Biochemist: The target is the DUF4019 domain-containing protein from Novosphingobium, and the binder is a nanobody, each numbered sequentially along its chain.
Target sequence: MEYLGSGPIDWLCSAEAFLALVDRDDWAASWQATHKSFQLLNTVDWWAKASEGVRGRVGKPITRRLEKVDFTPAPPNGYWTVTFKARYAKAGDVTETLQMASEDGGWKVTAITVE
Starting nanobody sequence: EVQLVESGGGLVQPGGSLRLSCAASGRTISSYAMAWFRQAPGQEREFVAGIRRSDDSTLYADSVRGRFTNSRDNSKNTLYLQMNSLRAEDTAVYYCAASSKRYFISSFTETTMDYWGQGTLVTVSS

This is the structural model for those sequences.
Amino acid sequence: MEYLGSGPIDWLCSAEAFLALVDRDDWAASWQATHKSFQLLNTVDWWAKASEGVRGRVGKPITRRLEKVDFTPAPPNGYWTVTFKARYAKAGDVTETLQMASEDGGWKVTAITVE
Amino acid sequence: EVQLVESGGGLVQPGGSLRLSCAASGRTISSYAMAWFRQAPGQEREFVAGIRRSDDSTLYADSVRGRFTNSRDNSKNTLYLQMNSLRAEDTAVYYCAASSKRYFISSFTETTMDYWGQGTLVTVSS
């Protein structure tokens, strides 16, 4: 069983765990898994409503594959950008990008975009 | 593609007001999440204010909340930043930015924004 931040690719595991919650439409749990900076900008209620809206427009997730990862050195511990190519039932092919930052010995989502 | 041009910067005394404009061309701003960032000398560019595409909700950095108002006028294809109660620490180059992330953007960062204006200088000095 892997704890937060216990492995050399723990930011990737955290990104994938976050997306698994999103794929199940568990907006409350996915919000809880985000970085404090994300939570300051986005209330859980906004996140749930916005995410339901996006799900309605893109449809159900079908496939996802990791495309690339990039590290940006910045205080305090840098950021990982994790890019997935995904297919959704209504939208077809999209690019999902997550920004990960350190928090309390682990990595948490600070931003997500879908294009 | 969208092109963004900021205007309205200048010199103002502490406590004063300025209104910045970001005129867009090429595409309508209603298609984009839009934001203002600023960069003081020797500092990283920081988020100031944003308007989400999905619901037109506005977000503000804590340092400007209650003093700045972000709005857009789709008929003029222009984003505005009304800055009141200006302080010396508001001195910076202000940038307008837009995101073409078609389906979703959660946060306003340099990595989530796709298009940037050239900037307009605001100096708050006594």
Every structure and every binding outcome here is computed from modelled complexes, not measured. Suppose R102->K and I105->G, both in CDR3, were introduced into the binder. What would happen to its binding?

Structural biologist: It would likely improve, by a plain margin, so both changes enter the template. In the starting model, binder R102 only grazes the target's V114 and E115, while I105 rests on T113. Afterwards K102 lies against E115, and G105 forms a backbone-to-backbone hydrogen bond with I112. The whole binder shifts, and Y103 now contacts A111 and T113. Glycine's small size may let the loop settle closer, but the two changes can't be credited separately.

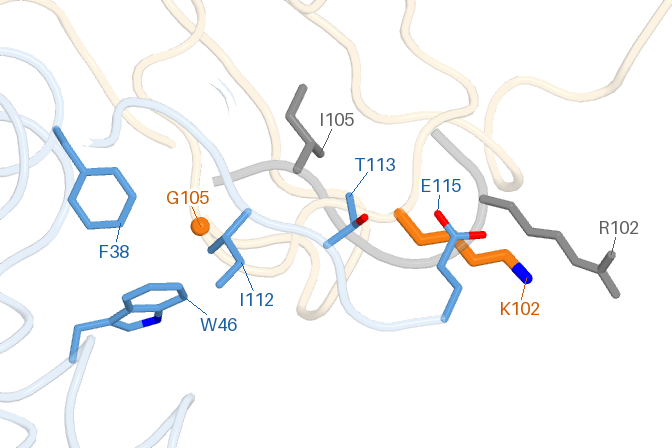
R102->K and I105->G, with old side chains gray, new ones orange and the target's F38, W46, I112, T113 and E115 blue; the old binder is laid onto the new pose. Throughout, dashed lines are the polar contacts of just the one model drawn; some don't hold up in repeat predictions, and the text doesn't count them.

Biochemist: Next, determine whether binding rises after D55->E in CDR2 with Y103->F and T109->S in CDR3.

Structural biologist: No, it is predicted to fall far below the template, which stays as it is. D55 hydrogen-bonds to the target's W46, Y103 packs against A111 and T113, and T109 touches Y79 and hydrogen-bonds to Q99. With all three changed, the model finds no placement it trusts. Glutamate keeps the charge of D55 but is longer, which may spoil the fit at W46; the round can't say which change matters most.

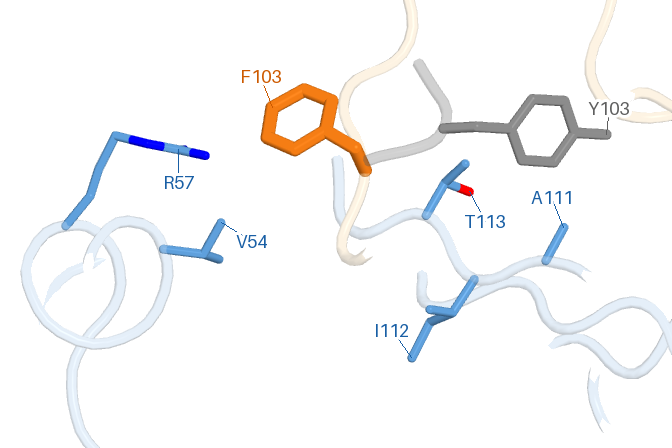
Y103->F beside the target's V54, R57, A111, I112 and T113.

Biochemist: Is R52->T in CDR2, together with T109->L, deleterious to binding of the target?

Structural biologist: Yes, strongly deleterious by prediction, and the template is unchanged. R52's side chain hydrogen-bonds to N42 and to the backbone of L41, and it also packs on W46. T109 has its contacts with Y79 and Q99. The double variant has no reliable modelled position. Threonine is shorter and uncharged, and leucine can't hydrogen-bond to Q99 through its side chain, so either loss could contribute.

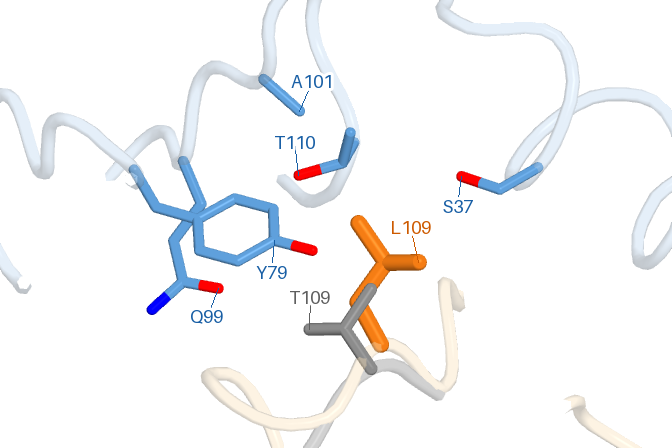
T109->L beside the target's S37, Y79, Q99, A101 and T110.

Biochemist: Would T109->P plus T112->D be a step backward for this binder?

Structural biologist: Yes, predicted binding worsens greatly, and neither change is kept. T109 is again the residue with more to lose, through Y79 and Q99; T112 makes only marginal contact with Q99 and A111. The model can't settle on a binding arrangement for the pair. Proline's side chain can't replace threonine's hydrogen bond, which may be part of the problem, though the new charge at 112 is an equally open suspect.

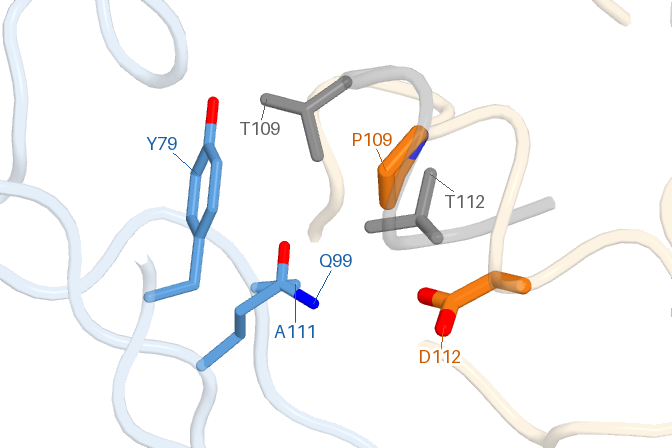
T109->P and T112->D beside the target's Y79, Q99 and A111.

Biochemist: In which direction do G105->K and S107->F push binding?

Structural biologist: Downward, and by a large predicted margin; the template holds. G105 contributes its backbone hydrogen bond to I112. S107 is busier: its side chain hydrogen-bonds to S37 and to the backbones of F38 and T110, and its own backbone pairs with T110. No dependable complex emerges once both are replaced. Phenylalanine is bulky and can't make serine's side-chain hydrogen bonds, a likely cost, but lysine at 105 may share the blame.

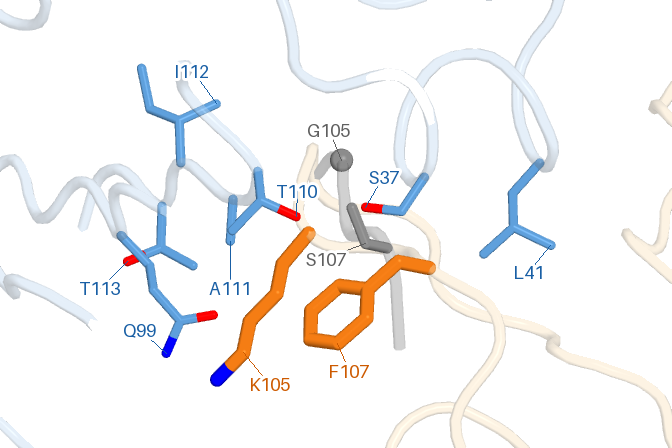
S107->F and G105->K beside the target's S37, L41, Q99, T110, A111, I112 and T113.

Biochemist: Suppose D55->Y and T111->S were introduced. What would happen?

Structural biologist: Binding would probably weaken severely, so the template stays put. D55 hydrogen-bonds to W46, while T111 packs on Y79 and hydrogen-bonds to Q99. The model loses confidence in where the variant sits. Tyrosine removes the negative charge and adds bulk at 55, whereas serine at 111 keeps a hydroxyl. That makes D55->Y the more natural suspect, but not a proven one.

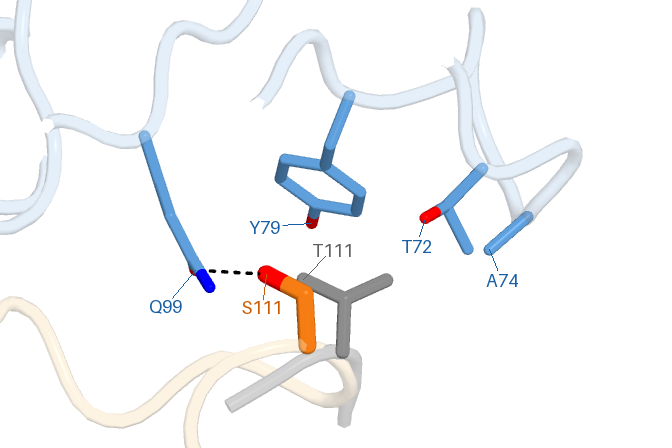
T111->S beside the target's T72, A74, Y79 and Q99.

Biochemist: Determine whether binding rises after K102->Y and S107->E.

Structural biologist: No, it falls a long way in the predictions, and the template is kept. K102 lies along the target's acidic E115, and S107 holds its hydrogen bonds to S37, F38 and T110. With both replaced, the modelled binding mode is no longer trustworthy. Tyrosine gives up the positive charge facing E115, and glutamate puts a larger, charged group where a small serine fitted. Either could hurt.

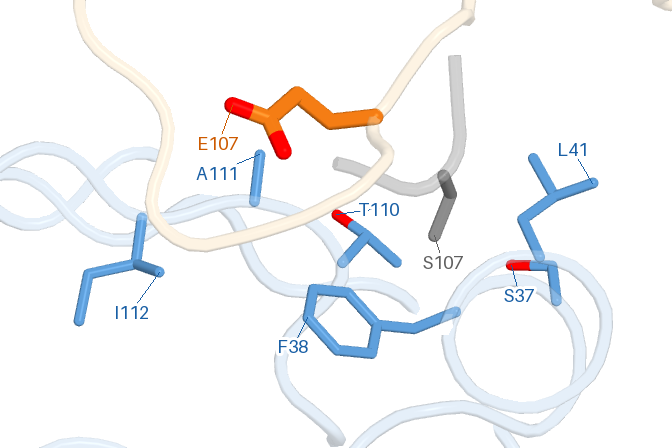
S107->E beside the target's S37, F38, L41, T110, A111 and I112, with the variant laid onto the earlier design's pose.

Biochemist: Is the pair K102->G and T111->N deleterious?

Structural biologist: Yes, heavily so as computed, and it is not adopted. K102 loses its whole side chain, and with it the packing on E115. T111's contacts with Y79 and Q99 are also put at risk. The model again offers no arrangement to rely on. Losing the lysine's charge beside E115 is a plausible cause, but asparagine arrived at the same time.

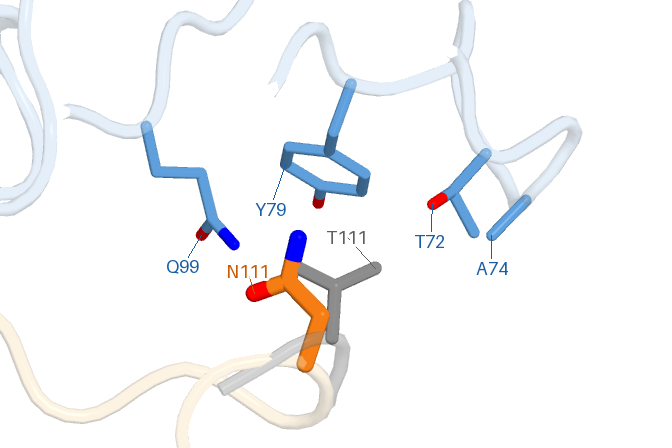
T111->N beside the target's T72, A74, Y79 and Q99.

Biochemist: Would F104->W in CDR3, on its own, be a step backward?

Structural biologist: No, a large step forward by prediction, and W104 joins the template. F104 packs on the target's W47, V54 and I112. W104 keeps those and adds V22, W27, S51 and V114, plus a hydrogen bond to S51. The backbone hydrogen bond to I112 survives. The larger aromatic side chain probably covers more of this mostly hydrophobic pocket, and here nothing else changed to share the credit.

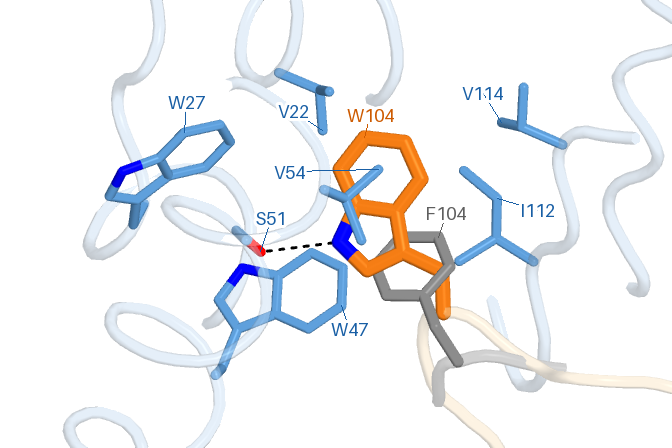
F104->W beside the target's V22, W27, W47, S51, V54, I112 and V114.

Biochemist: In which direction does F108->P push binding?

Structural biologist: Sharply downward, according to the model, so F108 stays. Yet both side chains pack on the target's L41, and nearby S106 even gains contact with A111. The listed contacts don't explain a fall this large.

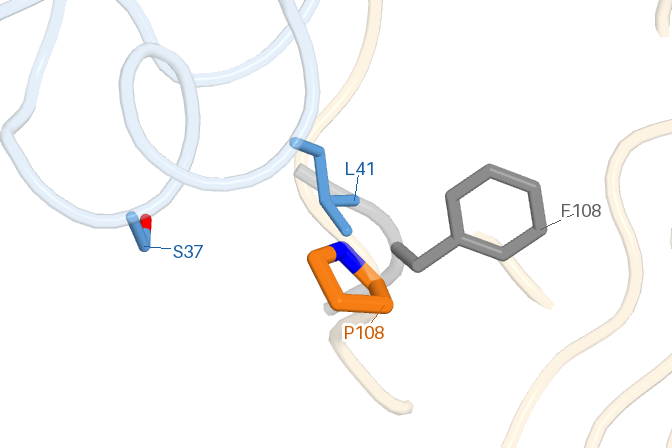
F108->P beside the target's S37 and L41.

Biochemist: Suppose S106->F and T109->M were introduced. What then?

Structural biologist: Binding would probably weaken, plainly though not drastically, and the template stands. S106 has a backbone hydrogen bond to N42, which F106 keeps while adding packing on L41 and A111. M109 still touches Y79 and reaches T110. Elsewhere, F47 loses L41 and S107 loses its packing on T110. More hydrophobic contact at the changed positions evidently doesn't pay here, perhaps because neighbours are disturbed.

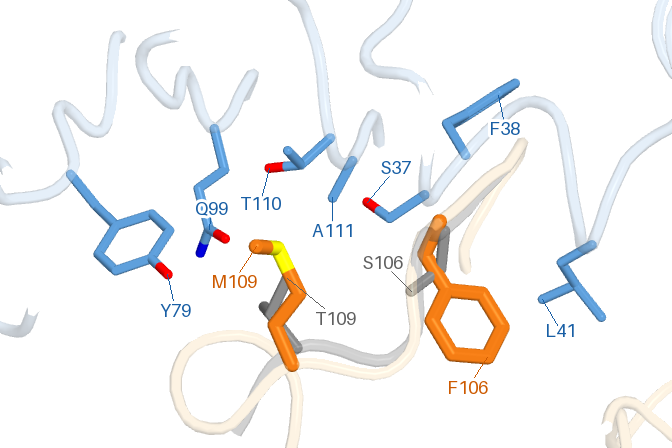
S106->F and T109->M beside the target's S37, F38, L41, Y79, Q99, T110 and A111.

Biochemist: Determine whether binding rises after T28->S in CDR1 with K101->R and T109->D in CDR3.

Structural biologist: Yes, it rises plainly in the predictions, and all three changes enter the template. Position 28 has no steady target contact before or after, and R101 merely brushes T113. D109 keeps T109's packing on Y79 and adds a hydrogen bond to Q99. S107 gains packing on F38 but loses hydrogen bonds to S37 and the backbone of F38. Polar D109 offers the clearest possible reason, though the gain belongs to the trio.

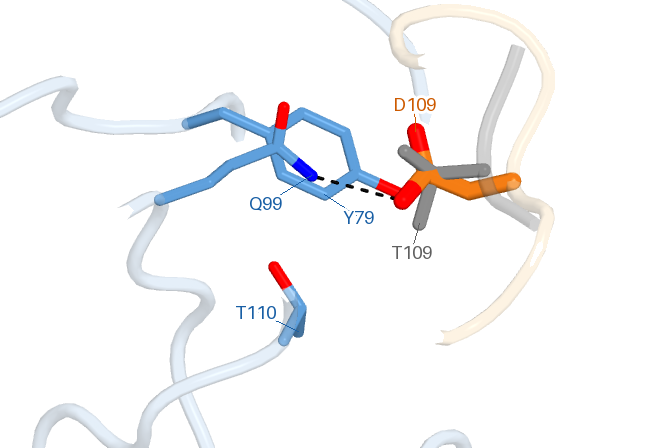
T109->D beside the target's Y79, Q99 and T110.

Biochemist: Is W104->Y with D109->N deleterious?

Structural biologist: No, it is predicted to be about neutral, so the template keeps W104 and D109. Y104 loses V22, W27, V114 and the hydrogen bond to S51, but still packs on W47, S51, V54 and I112. N109 retains both Y79 and Q99. Meanwhile R101 gains a salt bridge with E115, and K102 a backbone hydrogen bond to T113. Those gains may offset the smaller aromatic.

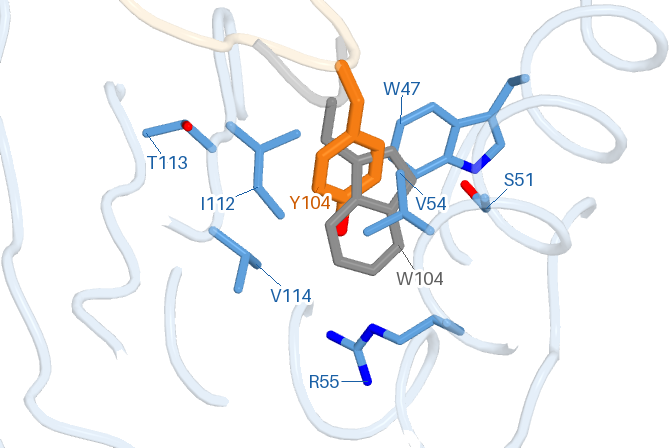
W104->Y beside the target's W47, S51, V54, R55, I112, T113 and V114.

Biochemist: Would S106->T be a step backward?

Structural biologist: No, more like standing still in the predictions; S106 remains. The residue's backbone hydrogen bond to N42 is there before and after. Since the side chain doesn't make that bond, a slightly larger one probably matters little.

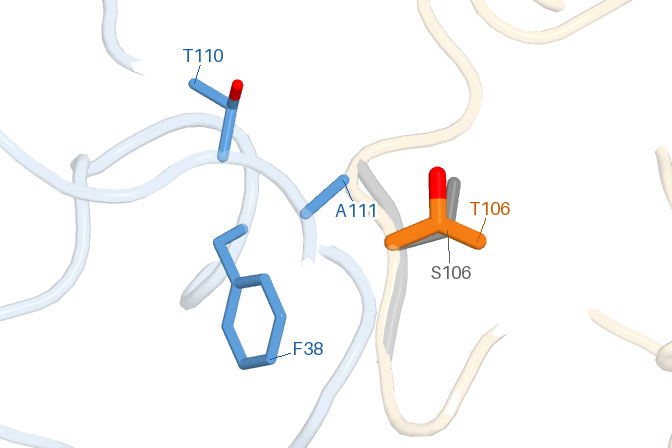
S106->T beside the target's F38, T110 and A111.

Biochemist: In which direction does L59->E, in CDR2, push binding?

Structural biologist: Far downward, as modelled, and L59 is retained. L59 packs on the target's L41; E59 only skims L40, and S107 loses its packing on F38. A charged side chain is probably a poor partner for this leucine-rich patch.

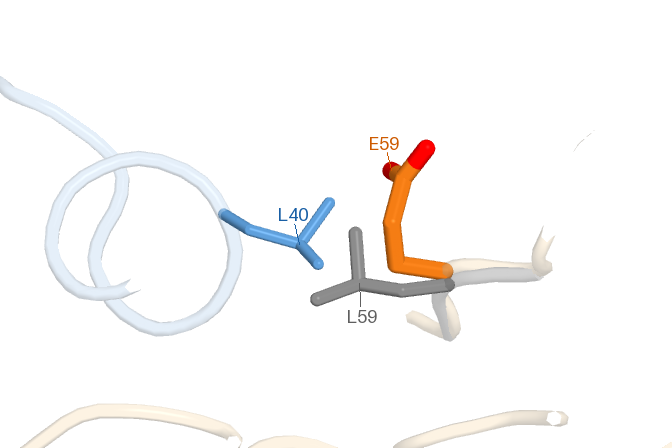
L59->E beside the target's L40, with the old binder laid onto the new pose.

Biochemist: Suppose T111->R were introduced. What would happen?

Structural biologist: Probably little change at all, so the template keeps T111. R111 still packs on Y79 but loses the hydrogen bond to Q99, and D109 loses its packing on Y79. K102 gains a backbone-to-backbone hydrogen bond with V114, which may compensate.

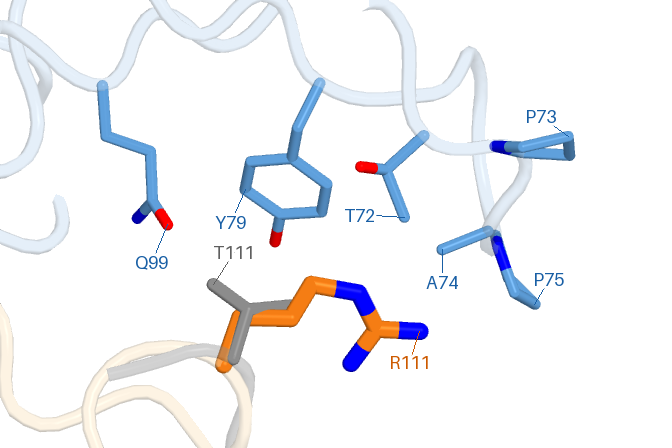
T111->R beside the target's T72, P73, A74, P75, Y79 and Q99.

Biochemist: Determine whether binding rises after W104->Y, G105->F and S106->G together.

Structural biologist: No, it falls drastically by prediction, and none is kept. W104 fills the hydrophobic pocket, while G105 and S106 supply backbone hydrogen bonds to I112 and N42. The model can't place the triple variant convincingly. Tyrosine at 104 was tolerated alongside D109->N, so bulky F105 is a reasonable suspect, though not an isolated one.

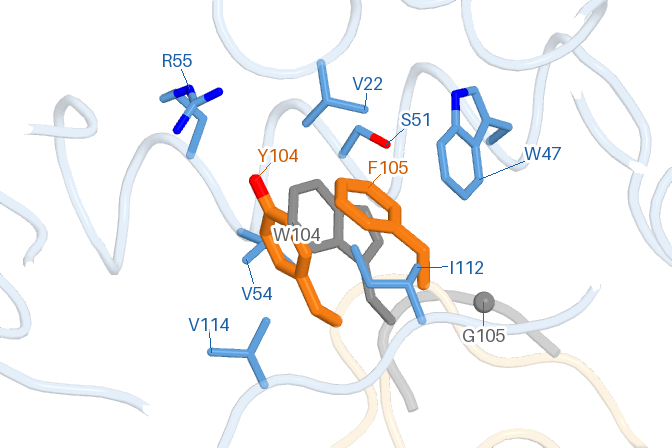
W104->Y and G105->F beside the target's V22, W47, S51, V54, R55, I112 and V114.

Biochemist: Which design finishes best, then, and what does this target want from a binder?

Structural biologist: The best is the template carrying T28->S, K101->R, R102->K, F104->W, I105->G and T109->D, predicted to bind far better than the start.
Final nanobody sequence: EVQLVESGGGLVQPGGSLRLSCAASGRSISSYAMAWFRQAPGQEREFVAGIRRSDDSTLYADSVRGRFTNSRDNSKNTLYLQMNSLRAEDTAVYYCAASSRKYWGSSFDETTMDYWGQGTLVTVSS

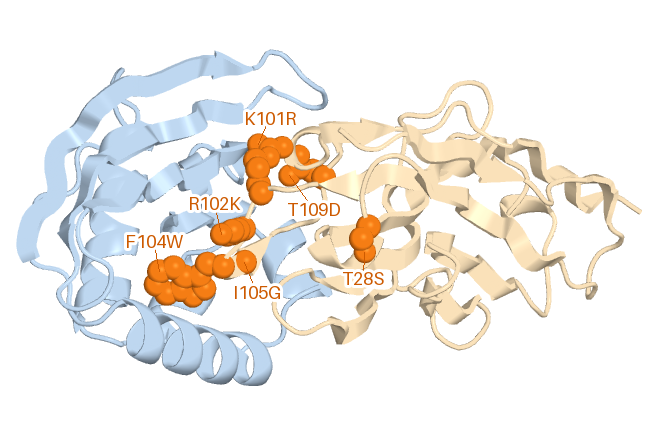
The whole final complex, target pale blue and binder pale orange, with the side chains that differ from the start as orange spheres.

Structural biologist: The predictions favor a large aromatic at binder position 104, in the pocket lined by the target's V22, W27, W47, V54 and I112. Tryptophan is the clear choice over phenylalanine; tyrosine may serve. Beside it, they favor glycine at 105, where lysine and phenylalanine appear only in failed combinations. Around the target's L41, keep L59 and F108: glutamate at 59 and proline at 108 each fail alone. R52 and D55 look valuable for their hydrogen bonds near N42 and W46, and S107 for its small, polar fit by T110, but their replacements were never tested singly. Near Y79 and Q99, aspartate or asparagine suits 109, while leucine, methionine and proline there accompany losses. Positions 106 and 111 are more forgiving, accepting threonine and arginine respectively. Lysine at 102 seems worth keeping near acidic E115, again with that doubt. Above all, avoid charge against the leucine patch.